User: What surface does this minibinder cover on its target, a DUF3293 domain-containing protein from Rhodovarius sp.?

Target: MRPALERVFRASAYHVDGRLLRVGRRPLWPGPPAVLLTAHNPHSRRHPPGWNARMLRALDAALRRNPWREAESGQGAWLEIQRLVEMDARAGLVLARRFRQNAVLVLKRHQPPILVILVRAP

Starting binder: MTKEEAKKAKEVLDKLSDEAVESFLEVMIMFAEQLSDPDNDYTEEQLIEQYKVLFDDPDEFEVFLILAKAYIEIGDLDELIKIVDSV

Predicted structure:
Amino acid sequence: MRPALERVFRASAYHVDGRLLRVGRRPLWPGPPAVLLTAHNPHSRRHPPGWNARMLRALDAALRRNPWREAESGQGAWLEIQRLVEMDARAGLVLARRFRQNAVLVLKRHQPPILVILVRAP
Amino acid sequence: MTKEEAKKAKEVLDKLSDEAVESFLEVMIMFAEQLSDPDNDYTEEQLIEQYKVLFDDPDEFEVFLILAKAYIEIGDLDELIKIVDSV
């Protein structure tokens, strides 16, 4: 299950700042350290609509002190809303776990996007 | 954790802002919990490689691993911090 989920994330395209990014590939990230975060439950379960909306609002509230821009990821017919947040990767990972994300995309200047898998988010 | 390891940990952590120390320790706990999770399918080596990308400074990552090991053995973050601060 985790290898299948990882393959899905690695195969996804990430549309960020007018760029199409892919894990481990060009183009390299030109900006400051950043992460992509989401509040959606993207692959294995759907939650009631009220739950997803509440989680998205909670994520946005947690990001009030960190400016963010919209981004998205997609694979086949599936589209997931993301937040591009300029923040330290470790702080980004802490938020990703808090919001039960299965993965976070880490962006470091002049590097290809890096995928971090969060196994067993609480 | 040896006294030498604790001194290195203190030196490294003392260079970080309070906010950076907080995220450092929270990620260290996440690593330790993931490594200790009976449902974890990643080897220790695989988890080390996954977390390594979160660090630009190899000394910070070395201290991260030292503290994670100590945390697994002690099981109490406050006690771990007291040990590091006491050196």
């Amino acid at each position: 299950m985790r290898p299948a989920l990882e393959r899905v994330f690695r195969a996804s395209a990430y549309h960020v700042d007018g760029r199409l990014l892919r894990v481990g590939r060009r183009p390299l990230w030109p900006g400051p350290p950043a992460v992509l975060l989401t509040a959606h439950n993207p692959h294995s379960r759907r939650h009631p609509p009220g739950w997803n909306a509440r989680m998205l609002r909670a994520l946005d509230a947690a990001l009030r002190r960190n400016p963010w821009r919209e981004a998205e990821s997609g694979q086949g017919a599936w589209l997931e809303i993301q937040r591009l947040v300029e923040m330290d990767a470790r702080a980004g990972l802490v938020l990703a776990r808090r919001f039960r994300q299965n993965a976070v995309l880490v962006l470091k200047r002049h590097q290809p996007p890096i995928l971090v898998i969060l196994v067993r988010a609480p | 954790m040896t006294k030498e390891e604790a001194k290195k940990a203190k030196e490294v952590l003392d260079k970080l802002s309070d906010e950076a120390v907080e995220s450092f320790l929270e990620v260290m706990i996440m690593f330790a919990e993931q490594l200790s999770d009976p449902d974890n399918d990643y080897t220790e080596e695989q988890l080390i490689e996954q977390y390594k990308v979160l660090f630009d400074d190899p000394d910070e990552f070395e201290v991260f691993l030292i503290l994670a090991k100590a945390y697994i053995e002690i099981g109490d973050l406050d006690e771990l911090i007291k040990i590091v601060d006491s050196v």

Reply: It mainly covers the target helix running through Ala89, Arg90, Leu93, Val94 and Arg97, plus neighbouring strands and loops around Lys108, Ile114 and Val119. The binder's second and third helices supply much of the contact. All structures and outcomes here are computed predictions, untested by experiment.

User: What does aspartate in place of the binder's Ser23 do?

Reply: Ser23, in the second helix, rests against the target's Arg90. The mutation brings a predicted gain, so this variant becomes the working design. Asp23 contacts the target's Ala91, and the binder's Gln50 picks up the target's Val116. A negative charge may suit the surroundings of Arg90, though no new salt bridge appears.

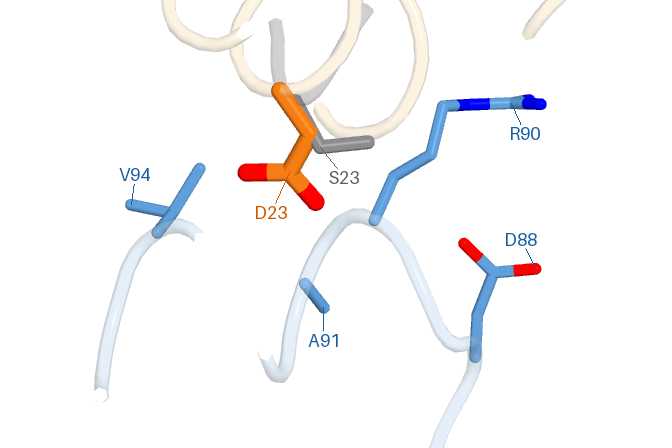
Aspartate (orange) in place of Ser23 (gray), with target residues Asp88, Arg90, Ala91 and Val94 in blue. These views use one predicted model apiece and draw its polar contacts as dashes; the text goes by what most predictions agree on, which may be fewer bonds.

User: And lysine in place of Leu54?

Reply: Leu54, in the third helix, touches the target's Ala89 and makes a backbone hydrogen bond to its Arg90. The predicted loss is large, and leucine stays. The binder can no longer be placed reliably, probably because a charged group is costly to bury at a hydrophobic contact.

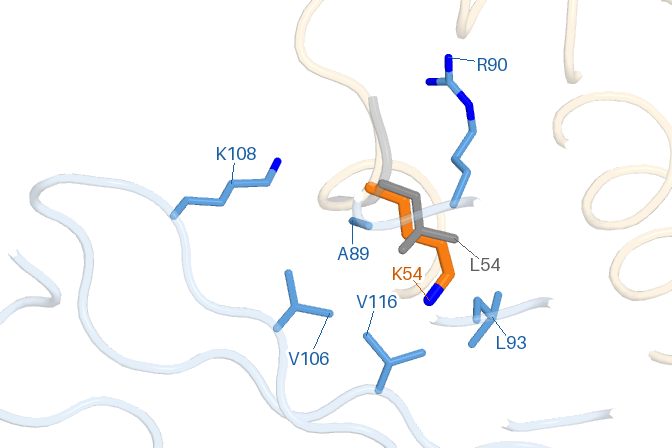
Lysine in place of Leu54, overlaid on the earlier pose beside the target's Ala89, Arg90, Leu93 and Lys108.

User: What about tryptophan in place of Val27?

Reply: Val27, in the second helix, sits against the target's Arg90 and Leu93. This variant shows a large predicted loss and is dropped. No dependable arrangement of the complex emerges, suggesting that the bulky ring cannot fit where valine does.

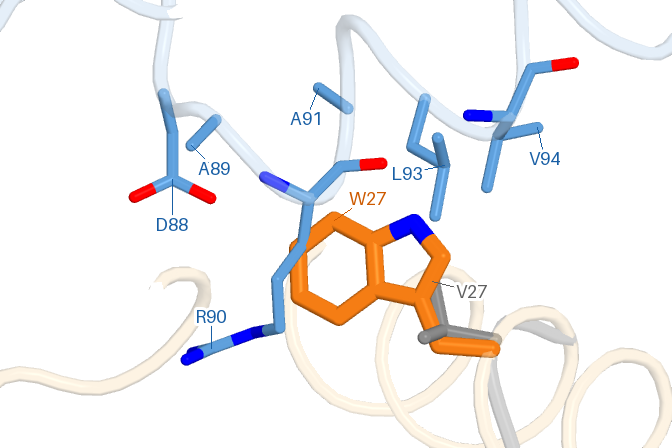
Tryptophan in place of Val27, overlaid on the earlier pose beside the target's Arg90, Leu93 and Val94.

User: How does methionine in place of Glu60 fare?

Reply: Glu60, in the fourth helix, forms a salt bridge with the target's Arg90. The prediction is essentially unchanged, so the working design keeps glutamate. Methionine only grazes Arg90, which implies that the bridge contributes little.

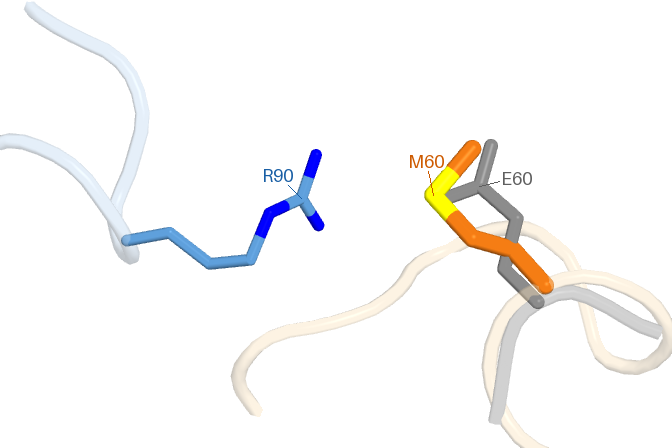
Methionine in place of Glu60, with the target's Arg90.

User: And histidine in place of Tyr42?

Reply: Tyr42, in a binder loop, hydrogen-bonds to the target's Glu6. There is neither a predicted gain nor a loss, and tyrosine stays. Histidine also bonds to Glu6, so its polar ring plausibly does the same job.

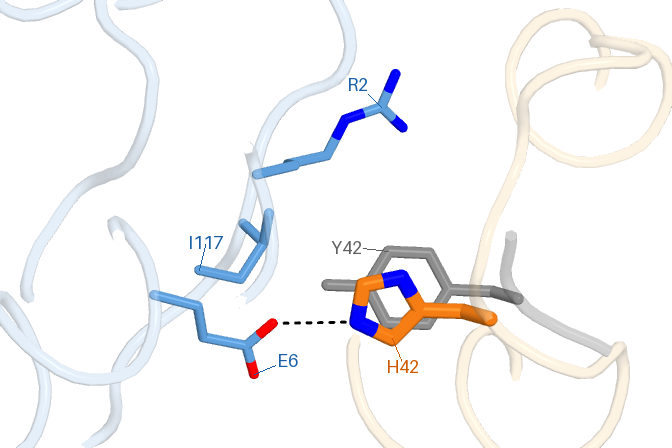
Histidine in place of Tyr42, near the target's Arg2, Glu6 and Ile117.

User: What happens with glycine in place of Asp23?

Reply: Asp23 leans on the target's Ala91. A large predicted loss follows, so aspartate remains. The binder's position on the target becomes uncertain. Unlike serine or aspartate, glycine offers no side chain for contact, and its flexibility may also loosen the helix.

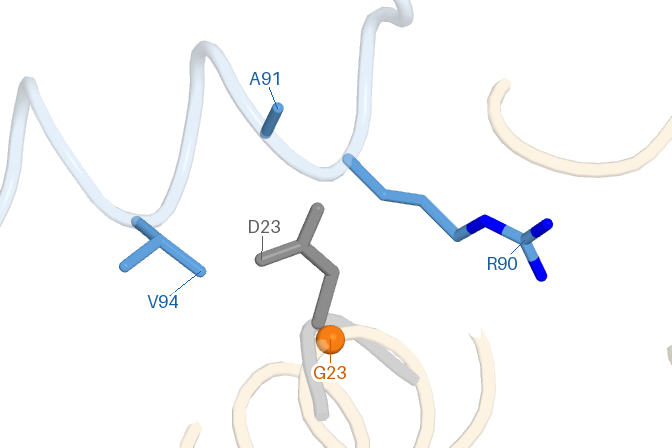
Glycine in place of Asp23, with the target's Arg90, Ala91 and Val94.

User: What about tryptophan in place of Tyr42?

Reply: Tyrosine supplies that hydrogen bond to the target's Glu6. The variant comes out about level and is not kept. Tryptophan gives up the bond and lies against the target's Ile117, perhaps exchanging a polar contact for a comparable hydrophobic one.

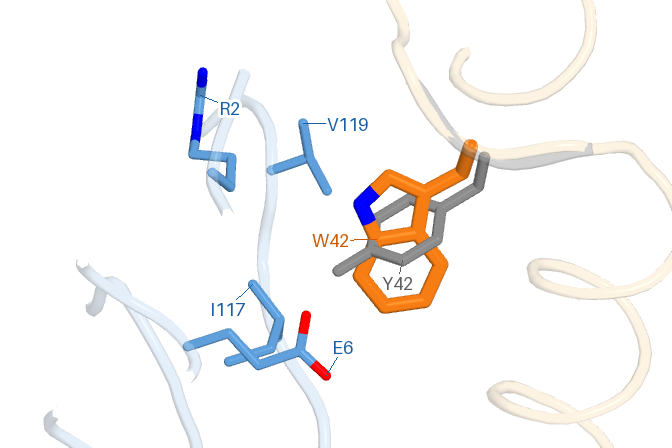
Tryptophan in place of Tyr42, among the target's Arg2, Glu6, Ile117 and Val119.

User: And lysine in place of Glu33?

Reply: Glu33, in the second helix, makes a salt bridge with the target's Arg97. The prediction hardly moves, and glutamate stays. Lysine finds no lasting partner, and the binder's Gln50 leaves the target's Val116. The bridge may be exposed to water, where charge pairs are worth little.

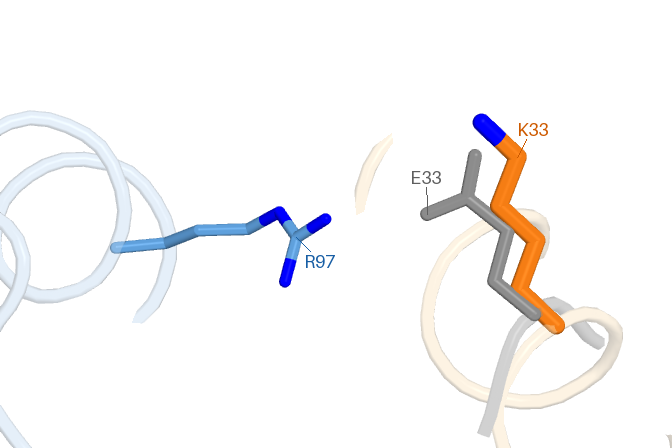
Lysine in place of Glu33, with the target's Arg97.

User: What does arginine in place of Glu60 do?

Reply: Glu60 pairs with the target's Arg90. Reversing its charge causes a large predicted loss, and the variant is discarded. The binder has no reliable placement. Since methionine is tolerated, repulsion or crowding between the arginines is a likelier cause than the missing bridge.

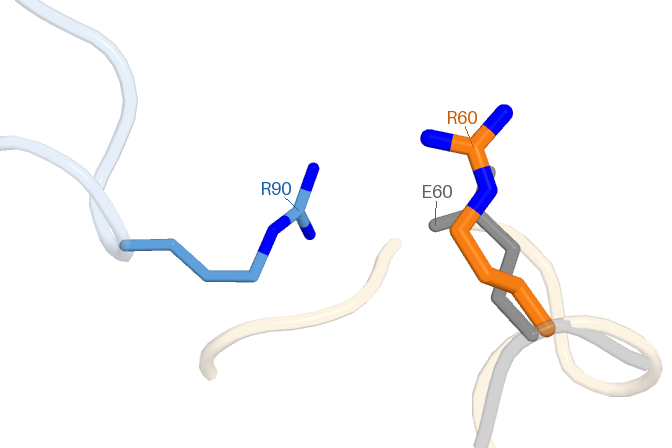
Arginine in place of Glu60, with the target's Arg90.

User: How about phenylalanine in place of Glu26?

Reply: Glu26, in the second helix, touches the target's Val94. The result is a predicted loss, so glutamate is retained. The ring reaches the target's Val94 and Arg97, while the binder's Gln50 loses the target's Val116. That contact also vanishes harmlessly with lysine at binder position 33, so the contacts leave this outcome unexplained.

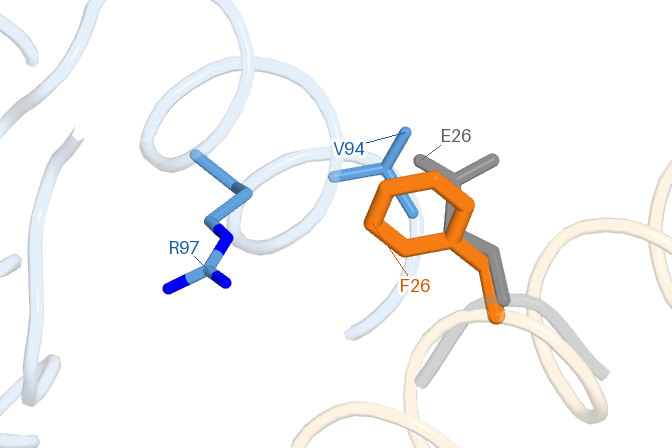
Phenylalanine in place of Glu26, beside the target's Val94 and Arg97.

User: And arginine in place of Glu33?

Reply: Glu33 is the charge partner of the target's Arg97. No real change is predicted, and the working design stands. Arginine makes no stable contact, and the binder's Gln50 loses both its contact with the target's Val116 and its hydrogen bond to the target's Ile117 backbone. As with lysine, the bridge looks dispensable.

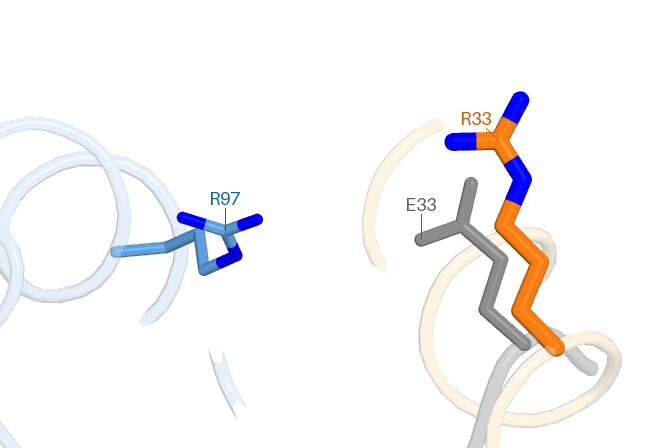
Arginine in place of Glu33, with the target's Arg97.

User: What about asparagine in place of Gln50?

Reply: Gln50, in the third helix, lies against the target's Val116 and Ile117 and hydrogen-bonds to the latter's backbone. A predicted gain makes this variant the working design. Asparagine keeps the same contacts, so they do not explain the gain. Possibly the shorter amide sacrifices less freedom when bonding to the strand.

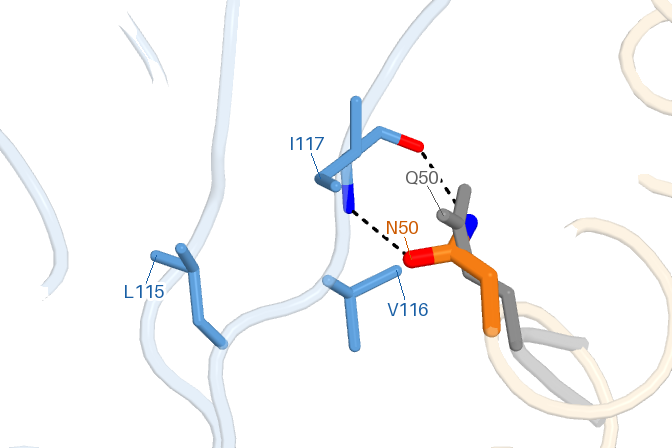
Asparagine in place of Gln50, along the target's Leu115, Val116 and Ile117.

User: How does serine in place of Val27 fare?

Reply: Valine nestles against the target's Arg90 and Leu93. The mutation produces a large predicted loss and is set aside. Serine merely brushes those residues and the target's Val94, and the binder's Leu54 loses its backbone bond to Arg90. The binder's Met30 and Tyr51 do gain contacts, with the target's Leu118 and Leu93 respectively. Taken with tryptophan, this suggests that the site needs a compact hydrophobic side chain.

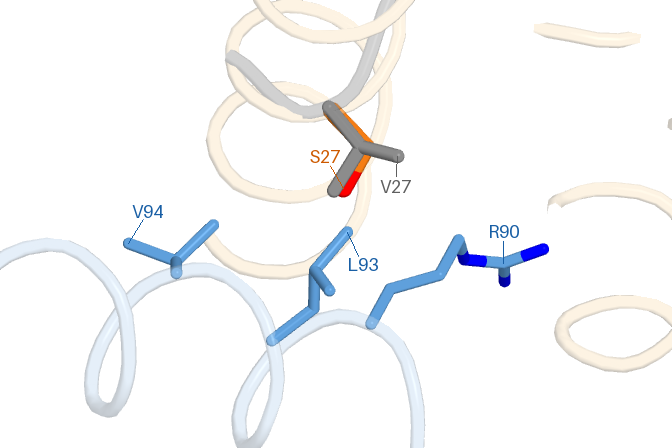
Serine in place of Val27, facing the target's Arg90, Leu93 and Val94.

User: And tryptophan in place of Asn50?

Reply: Asn50 touches the target's Val116 and Ile117 and bonds to the Ile117 backbone. Here the predicted loss is large, so asparagine stays. Tryptophan only rests on Ile117, without the bond. The binder's Glu26 also loses a salt bridge to the target's Arg98, and its Tyr42 loses packing against the target's Glu6. The ring probably cannot meet the strand as an amide does, and may shift the binder.

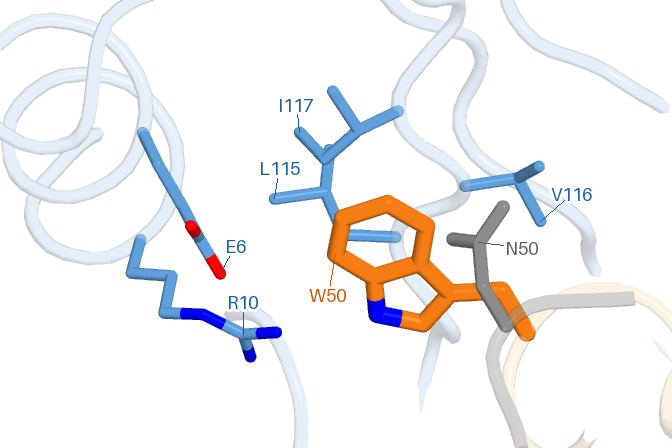
Tryptophan in place of Asn50, near the target's Glu6, Arg10, Val116 and Ile117.

User: What happens with proline in place of Glu60?

Reply: Glu60 still bridges to the target's Arg90. The prediction holds about steady, and proline is not adopted. It has no persistent target contact, while the binder's Met30 gains the target's Leu118. Again, an uncharged residue seems acceptable here.

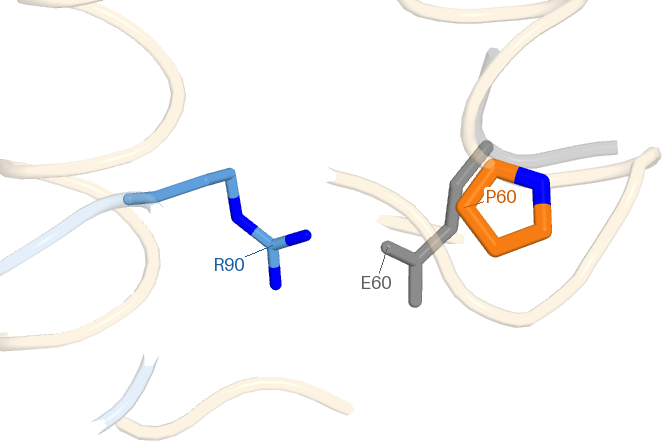
Proline in place of Glu60, with the target's Arg90.

User: What about tyrosine in place of Phe55?

Reply: Phe55, in the loop after the third helix, lies against the target's Arg90. Adding the hydroxyl gives a predicted loss, so phenylalanine remains. Tyrosine still touches Arg90, but the binder's Leu54 loses its backbone bond to that residue. Accommodating the hydroxyl may nudge the neighbouring backbone out of line.

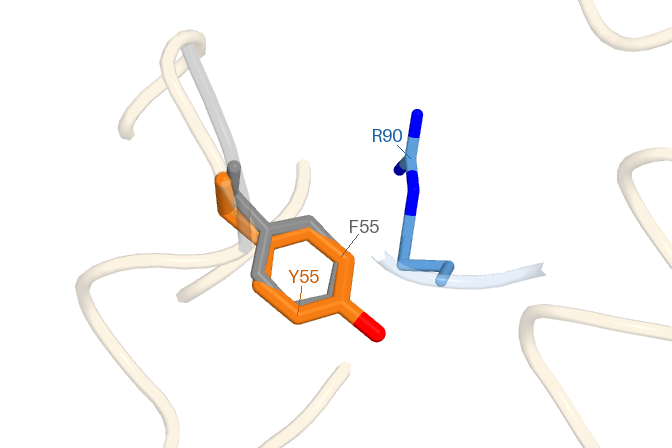
Tyrosine in place of Phe55, with the target's Arg90.

User: And phenylalanine in place of Gln34?

Reply: Gln34, in the second helix, contacts the target's Val119. This variant yields a predicted gain and becomes the working design. The ring spans the target's Ile117, Leu118 and Val119. The binder's Met30, Asp37 and Tyr42 gain the target's Leu118, Val119 and Pro3 respectively. Meanwhile, the binder's Glu26 loses its bridge to the target's Arg98, and its Asn50 stops packing against the target's Val116 and Ile117. Broader coverage of this hydrophobic stretch likely outweighs those losses.

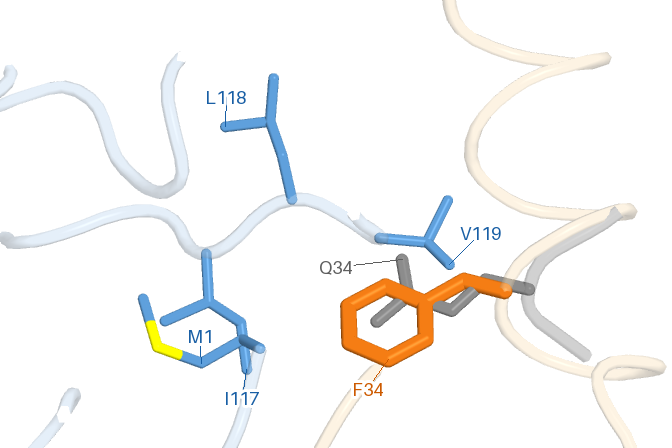
Phenylalanine in place of Gln34, beside the target's Met1, Ile117, Leu118 and Val119.

User: Which design is best overall?

Reply: The one carrying Asp23, Asn50 and Phe34, a large predicted gain over the start: MTKEEAKKAKEVLDKLSDEAVEDFLEVMIMFAEFLSDPDNDYTEEQLIENYKVLFDDPDEFEVFLILAKAYIEIGDLDELIKIVDSV

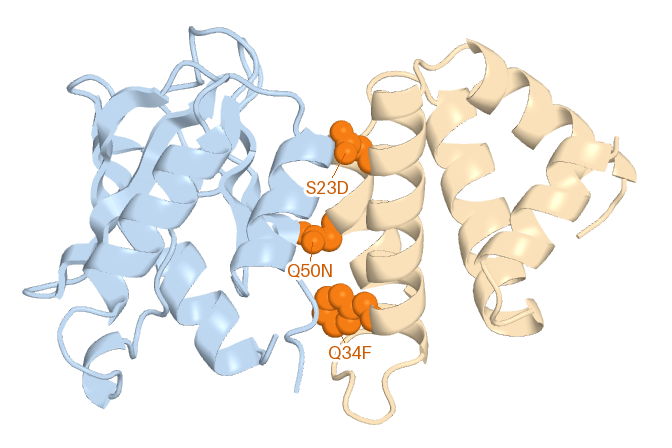
The whole final complex, with the target pale blue, the binder pale orange and the mutated side chains as orange spheres.

User: So what does this target want from a binder?

Reply: The predictions favor closely fitted hydrophobic side chains around the target's Arg90 and Leu93: compact valine at binder position 27, leucine at 54 with its backbone hydrogen bond intact, and phenylalanine at 55. Nearby, they prefer aspartate at binder position 23. Along the target's Leu115 to Val119, they favor a short amide at binder position 50 to bond to the backbone, and an aromatic ring at 34 to cover the nonpolar side chains.

Binder position 42 accepts each ring tried, and the salt bridges from 33 and 60 each appear optional. In the binder, the predictions argue against tryptophan at 27 or 50, serine at 27, glycine at 23 and positive charge at 54 or 60, and less strongly against phenylalanine at 26 or tyrosine at 55.